# Stepwise mutation of a minibinder against a Pseudomonadota lysozyme

A leucine on one helix of the target, a lysozyme from Pseudomonadota, lay in the middle of the site addressed by a 63-residue minibinder. All structures and binding effects described here were predicted by computation, and none was measured in a laboratory.

Target sequence: MSKLLDLIKHHEGVVKHAYQDSRSYWTIGCGRLVDEKLGGGLSDDEIDYLLANDVARCENEAVQYPFYAKMDEARKAVIISMLFNLGKPRFDQFQNMQAALLVGDYELAANEMVRGSNGGRSRWAEQVGKRADDLANMMRSGEWH

Starting binder sequence: SRYRRMRRLFGGFADEPVRIMLRKLGLGEHAEDVIEALESEEEPADPEVRAALERLYEAAAAN

A model of the two together, with the target as the first chain:
Amino acid sequence: MSKLLDLIKHHEGVVKHAYQDSRSYWTIGCGRLVDEKLGGGLSDDEIDYLLANDVARCENEAVQYPFYAKMDEARKAVIISMLFNLGKPRFDQFQNMQAALLVGDYELAANEMVRGSNGGRSRWAEQVGKRADDLANMMRSGEWH
Amino acid sequence: SRYRRMRRLFGGFADEPVRIMLRKLGLGEHAEDVIEALESEEEPADPEVRAALERLYEAAAAN
Repeated sequence: MSKLLDLIKHHEGVVKHAYQDSRSYWTIGCGRLVDEKLGGGLSDDEIDYLLANDVARCENEAVQYPFYAKMDEARKAVIISMLFNLGKPRFDQFQNMQAALLVGDYELAANEMVRGSNGGRSRWAEQVGKRADDLANMMRSGEWH
Repeated sequence: SRYRRMRRLFGGFADEPVRIMLRKLGLGEHAEDVIEALESEEEPADPEVRAALERLYEAAAAN
């Protein structure tokens, strides 16, 4: 990594969270402009890199569930998508779904993904709409949609 | 122990998820006894309750 990168990090600082620079434009990292008002942001390659890292983190969580390793790839993708969107604490609130997964009942698991405790839609399904229905269909079928 | 692994796997569930699993396996009549048993660190003495727990664990391990 060259002495140049170290020099730039030293002069610009390294900031792991969004901050406003001296002109009040949104910035992150080593002076990277991300404020859209000045055409800032991330390249496609940078977005893909961040996404790959975030999916890998979700996969590391997913493999800890006893039902995960035995699933087909489409159903694994459903679990990853839920962890990505909800995070582990909220994913663990779907106890009926996880119970169904433990005994291999993917139809019931799909229903429990979108069913709330009150008999209506789950809060997650209400918040993400069609996304929850698409994922439930993938869980039900074991096929990519 | 095997029983302690069962408790780690199932003991964090509320009652209804446990009922769901046992009903799926045709063991719904044992659900309340299994739920009560999972609250204890000691393996249940009742052989029918132990058999129901074993069936549940085997299903979870197979799936």

That leucine, target L102, formed a nonpolar patch with A99 and V103, which the binder met with F13, M21 and A60. Around it, binder L9 rested on target P66, binder P17 and I20 lay against target N96, and binder K24 formed a salt bridge with target D105. The binder's backbone made hydrogen bonds to target Q95 from G12 and A14, and to target K70 from the C-terminal end.

At each step, a script introduced a mutation into the best design so far, termed the incumbent, and the two were compared. All mutations were in the binder.

## 1. A14R

The predicted outcome of A14R for engagement of the target was an improvement. A14, in the loop after the first helix, had held target Q95 only through a backbone hydrogen bond. Arginine kept that bond and also laid its side chain against Q95. A long side chain with a polar tip suits an exposed glutamine, and the added contact may have contributed to the gain. A14R was carried forward.

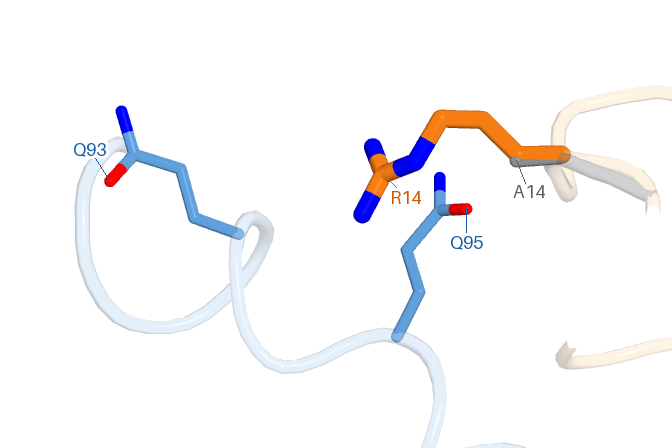
Close-up of A14R with target Q93 and Q95, showing the old side chain in gray, the new one in orange and target residues in blue. In every panel, a dashed line is a polar contact in that particular model; some don't hold up in repeat predictions, and the text doesn't count them.

## 2. M21Y

The computed effect of M21Y on binding, judged against the incumbent, was a large reduction. From the second helix, M21 had reached across target A99, L102 and V103. With tyrosine, the binder could no longer be placed reliably on the target. Methionine is flexible and can follow an uneven nonpolar surface, which a rigid ring bearing a hydroxyl probably could not do here. M21 was retained.

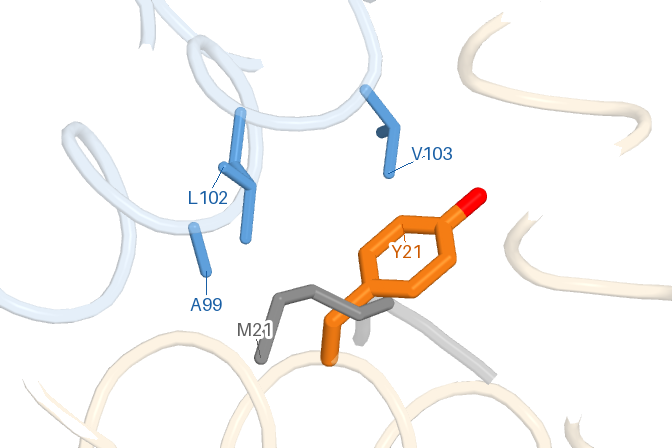
Close-up of M21Y with target A99, L102 and V103.

## 3. A59W

A59W, applied to the incumbent, yielded a binder predicted to be much looser. A59, in the fourth helix, had only grazed target L102, and the tryptophan variant had no well-defined bound position. The light contact made by alanine evidently did not signal a cavity waiting to be filled. The indole may have crowded the target or the binder's own helices, and the mutation was discarded.

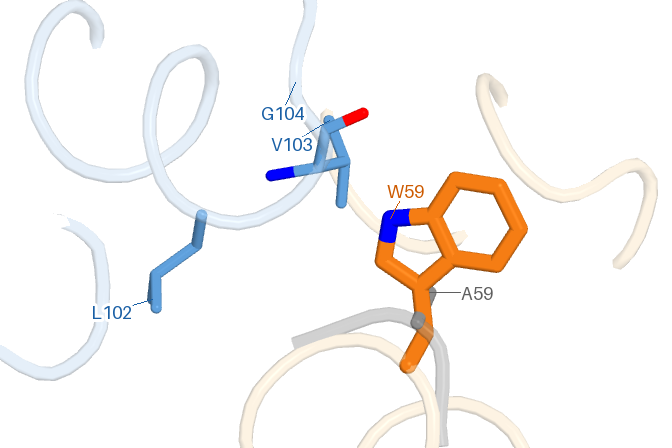
Close-up of A59W with target L102, V103 and G104.

## 4. F13M

Checked in silico, F13M looked like a large downgrade. In the incumbent, the loop residue F13 spread over target Q95, Q98, A99 and L102, whereas the methionine variant gave no trustworthy model of the complex. Both residues are hydrophobic, so the loss suggested that the broad, rigid face of the ring mattered as well. F13 stayed in place.

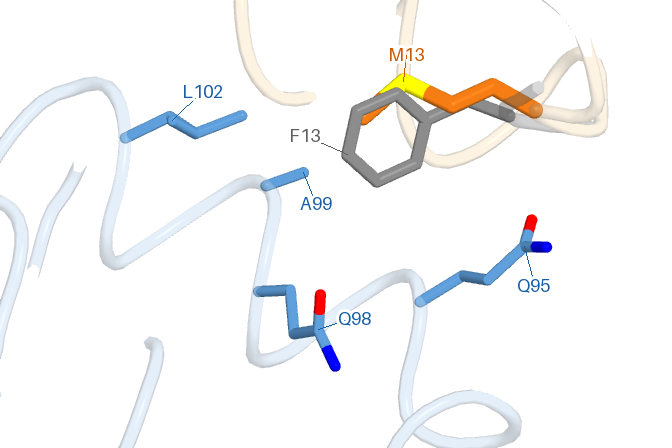
Close-up of F13M with target Q95, Q98, A99 and L102.

## 5. F13Y

In summary, F13Y was a large predicted setback. Tyrosine still touched target Q95 and L102, but lost the contacts that phenylalanine had made with Q98 and A99. The two side chains differ only by a hydroxyl, which may have lacked room or a hydrogen-bonding partner and displaced the ring. Aromatic character alone was therefore insufficient, and the incumbent was unchanged.

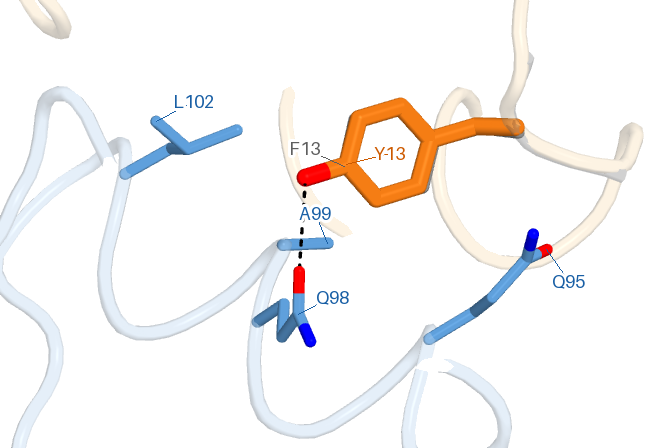
Close-up of F13Y with target Q95, Q98, A99 and L102.

## 6. L9F

For modelled engagement of the target, L9F brought an improvement. L9, in the first helix, had contacted only target P66. Phenylalanine kept that contact and extended to L102. Aromatic rings sit well against proline, and this one plausibly helped by spanning the nonpolar surface between the target's loop and its helix.

Elsewhere, binder I20 gained a contact with target L108, while binder F13 lost its contacts with Q98 and A99. F13Y had lost the same pair, so that loss alone was unlikely to explain the previous result. The incumbent now carried L9F+A14R.

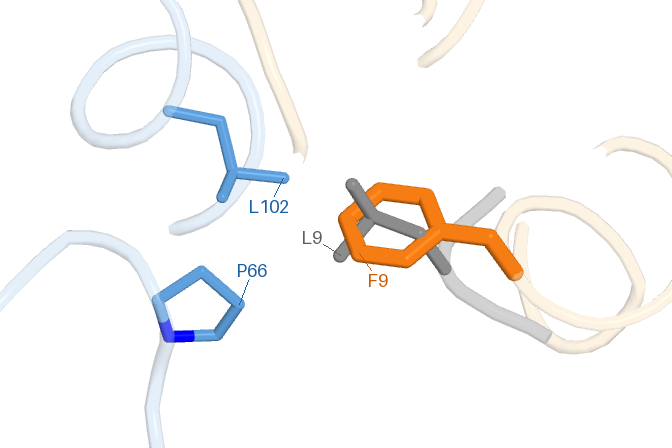
Close-up of L9F with target P66 and L102.

## 7. K24W

Relative to the new incumbent, K24W caused a large reduction in predicted binding. K24, in the second helix, had lain along target V103 and D105 and paired its positive charge with the aspartate. Tryptophan touched both residues but could not form the salt bridge.

Binder F13 also lost contact with target Q95, as did binder I20 with target L108 and binder L25 with target V103. The bulky ring thus appeared to disturb the wider interface in addition to removing the charge pair. The mutation was rejected.

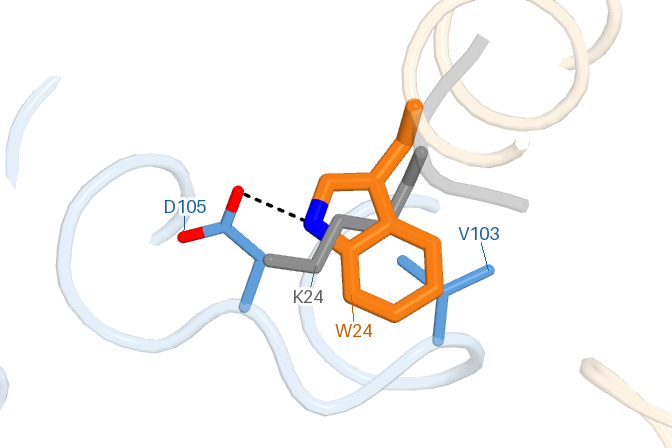
Close-up of K24W with target V103 and D105.

## 8. A59S

Introducing A59S gave a binder expected to hold the target more loosely. Alanine had brushed target K70 and L102. Serine brushed these and V103 as well, while binder L25 lost its contact with V103. Such small changes explained little, although serine is less favorable in a helix and brings a hydroxyl close to nonpolar residues. Alanine, preferred over both a bulky and a small polar replacement, was kept.

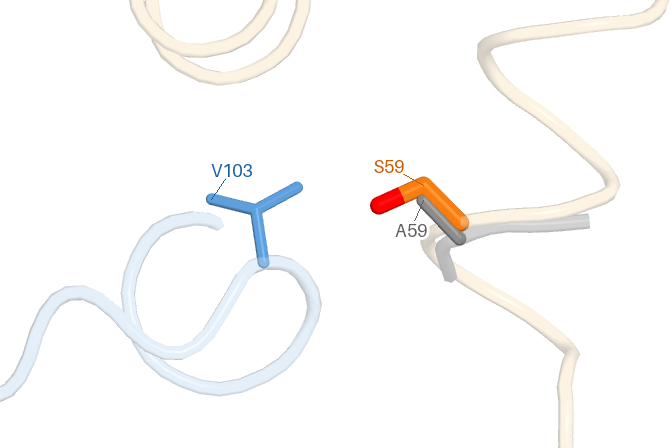
Close-up of A59S with target V103.

## 9. K24A

On computational assessment, K24A appeared to be a downgrade. Alanine lost the salt bridge to target D105 and came only marginally within reach of V103 and D105. Both replacements at this position had removed the charge pair and fared worse, consistent with a useful role for it. Alanine also removed the hydrocarbon stem of lysine, so charge and packing were not cleanly separated. K24 was retained.

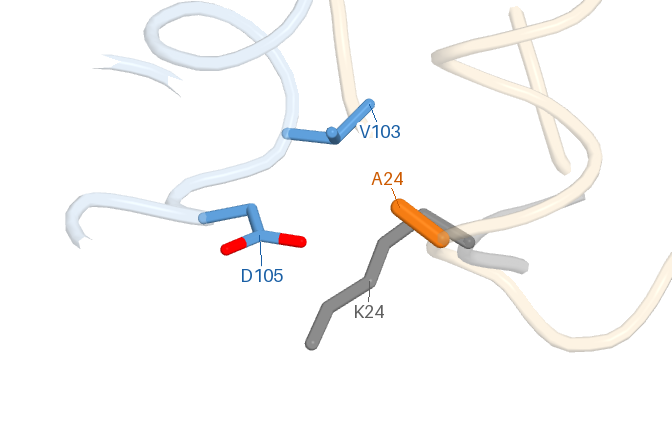
Close-up of K24A with target V103 and D105.

## 10. A60S

A60S amounted to a predicted setback. Position 60, in the fourth helix, rested against target L102 with either alanine or serine, so the contacts did not account for the difference. One possibility was that the hydroxyl gave up water without gaining a partner beside the leucine; another was a less stable helix. The incumbent kept A60.

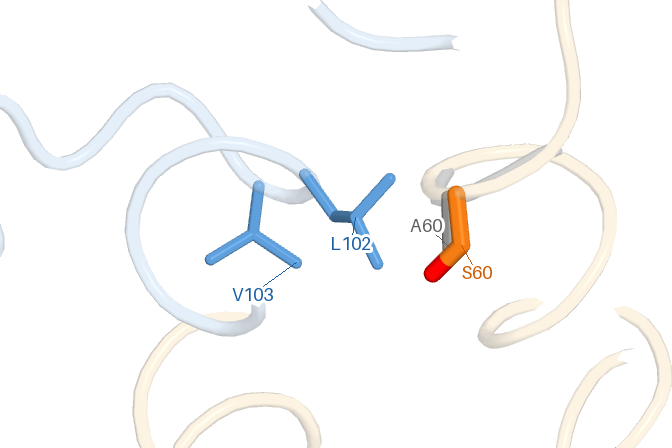
Close-up of A60S with target L102 and V103.

## 11. M21T

The outcome computed for M21T was a large loss of target engagement. Where methionine had covered target A99, L102 and V103, threonine left the binder's placement uncertain. Threonine is short, polar and branched near the backbone, and probably could not span the patch. Together with M21Y, this pointed to a need for a long, pliable, nonpolar side chain. M21 again remained.

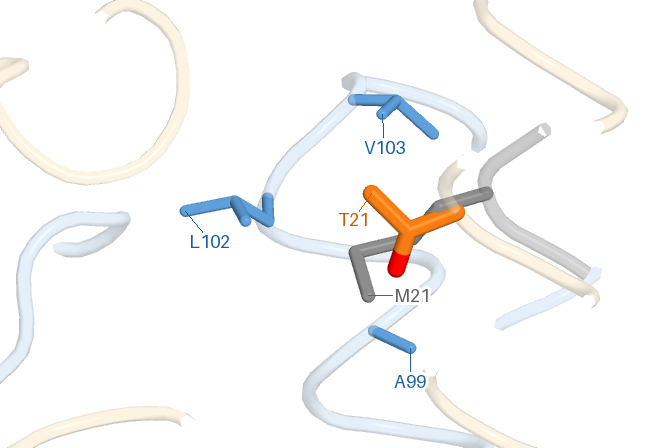
Close-up of M21T with target A99, L102 and V103.

## 12. F10L

Judged against the incumbent, F10L improved predicted binding. F10, in the first helix, had made no consistent contact with the target, and leucine only skimmed L102. The main changes were elsewhere: binder M6 reached target P66, binder F9 reached target Y65, and binder F13 regained target Q98, although binder I20 lost target L108.

The benefit was therefore probably indirect, with the smaller side chain letting the first helix settle against the target's loop. The incumbent became L9F+F10L+A14R.

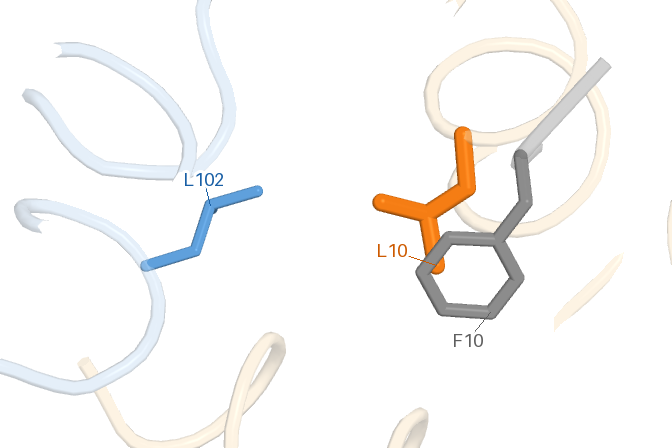
Close-up of F10L with target L102.

## 13. A61F

Applied to this incumbent, A61F produced a much looser binder in the prediction. A61, in the fourth helix, had made a backbone hydrogen bond to target K70. Phenylalanine lost that bond and leaned on target P66 instead. The contacts of binder M6 with P66, F9 with Y65 and F13 with Q98 all disappeared.

The new ring may have competed with the first helix for the same part of the target, gaining its contact at the expense of more useful ones. It was not carried forward.

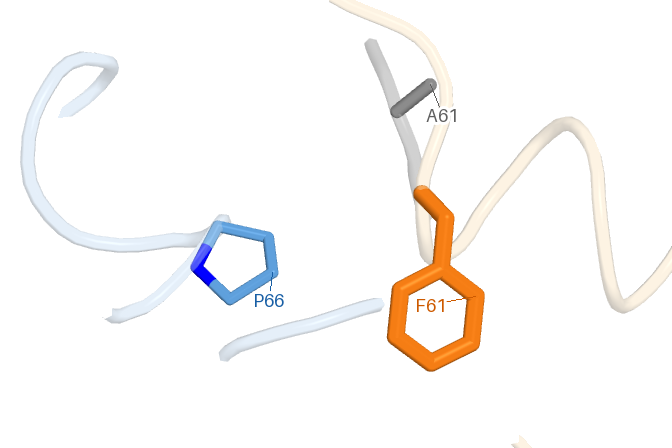
Close-up of A61F with target P66.

## 14. F13M

Rechecked in silico on the current incumbent, F13M looked like a downgrade. This time methionine could be modelled against target Q95, Q98 and A99, but it lacked the contact that phenylalanine made with L102. The penalty was smaller than in step 4, perhaps because the first helix, now carrying L9F+F10L, helped to hold the binder in place. Phenylalanine was favored in both backgrounds and was kept.

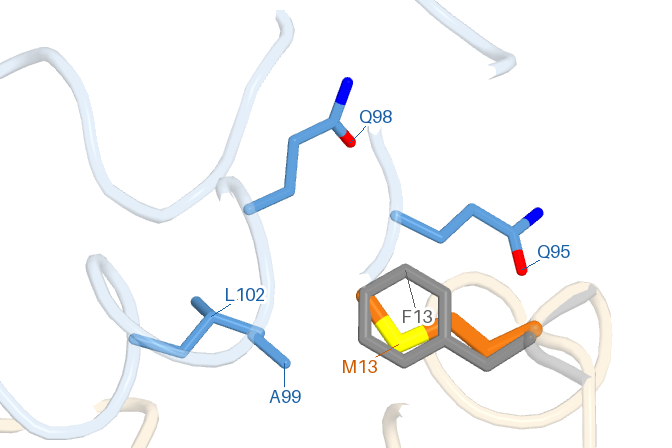
Close-up of F13M with target Q95, Q98, A99 and L102.

## 15. F9L

Overall, the reversion F9L was a large computed setback. F9 had touched target Y65, P66 and L102, whereas leucine maintained no stable contact with the target. Binder M6 also lost P66, binder F13 lost Q98, and binder A61 lost its backbone hydrogen bond to K70.

Leucine had reached P66 in the starting design, so the arrangement adopted with L10 seemed to depend on the larger ring at position 9. F9 was retained.

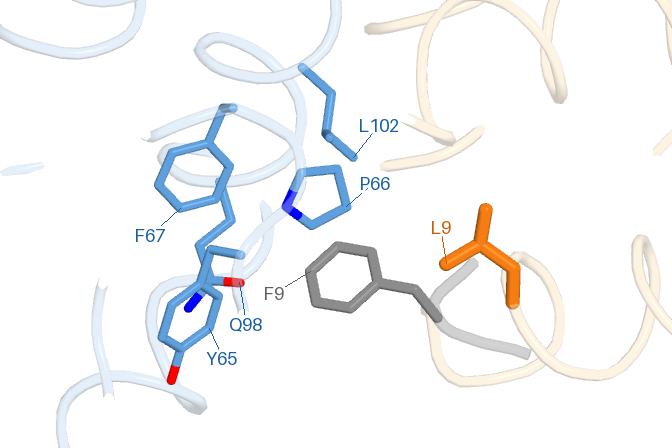
Close-up of F9L with target Y65, P66, F67, Q98 and L102.

## 16. R14S

The predicted outcome of R14S for engagement of the target was essentially no change. In this incumbent, R14 lay against target Q95 and made a further hydrogen bond to it besides the backbone one. Serine gave up the packing but preserved both bonds. Neither the length nor the charge of arginine appeared necessary in this background, and hydrogen bonding to Q95 may have been the more relevant feature. With no advantage from serine, R14 stayed.

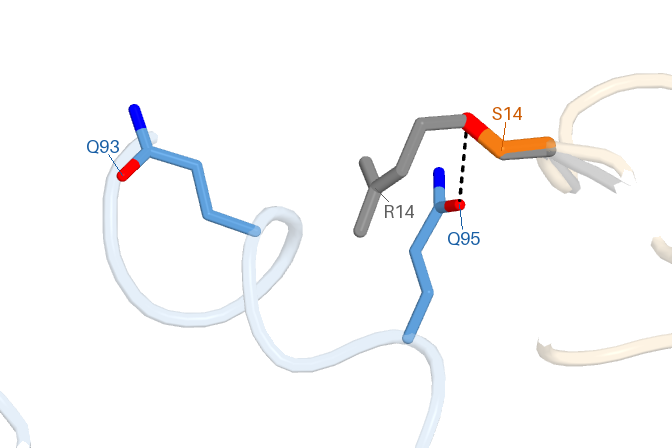
Close-up of R14S with target Q93 and Q95.

## Final design and preferences of the site

The best design carried L9F+F10L+A14R. It was predicted to bind far better than the starting design, and its interface was modelled with confidence.

Final binder sequence: SRYRRMRRFLGGFRDEPVRIMLRKLGLGEHAEDVIEALESEEEPADPEVRAALERLYEAAAAN

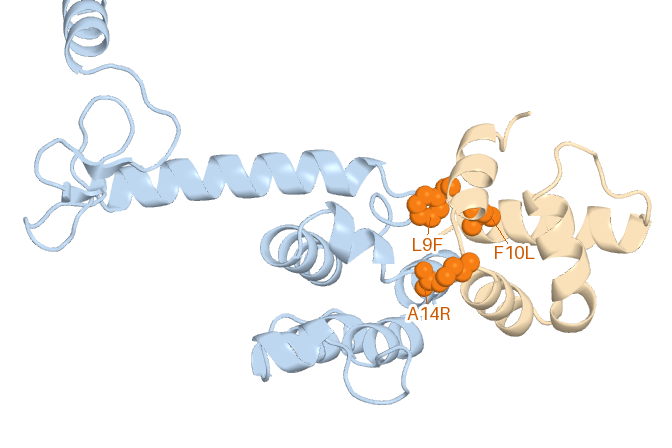
The whole final complex, with the target in pale blue, the binder in pale orange and the side chains that differ from the start as orange spheres.

The predictions favored close nonpolar coverage of target L102 and its neighbors. Binder F9 linked L102 to Y65 and P66, binder F13 covered Q95, Q98, A99 and L102, and binder M21 followed A99, L102 and V103. Among the residues tried, phenylalanine suited positions 9 and 13, and flexible methionine suited position 21. Leucine was preferred to phenylalanine at position 10, apparently for its effect on neighboring contacts.

Around this core, the predictions favored lysine at binder position 24, opposite target D105, and a residue able to hydrogen-bond with target Q95 at position 14, where arginine and serine performed alike. Binder M6, G12, P17, I20, A62 and N63 also contacted the target but were not varied.

Alanine was favored at binder positions 59 to 61, where the fourth helix ran close to target L102 and K70. The changes to avoid, according to the predictions, were bulky rings at positions 21, 24, 59 and 61, hydroxyl-bearing residues at positions 13, 21, 59 and 60, removal of the lysine at position 24, and replacement of the ring at position 9 or 13 with an aliphatic side chain.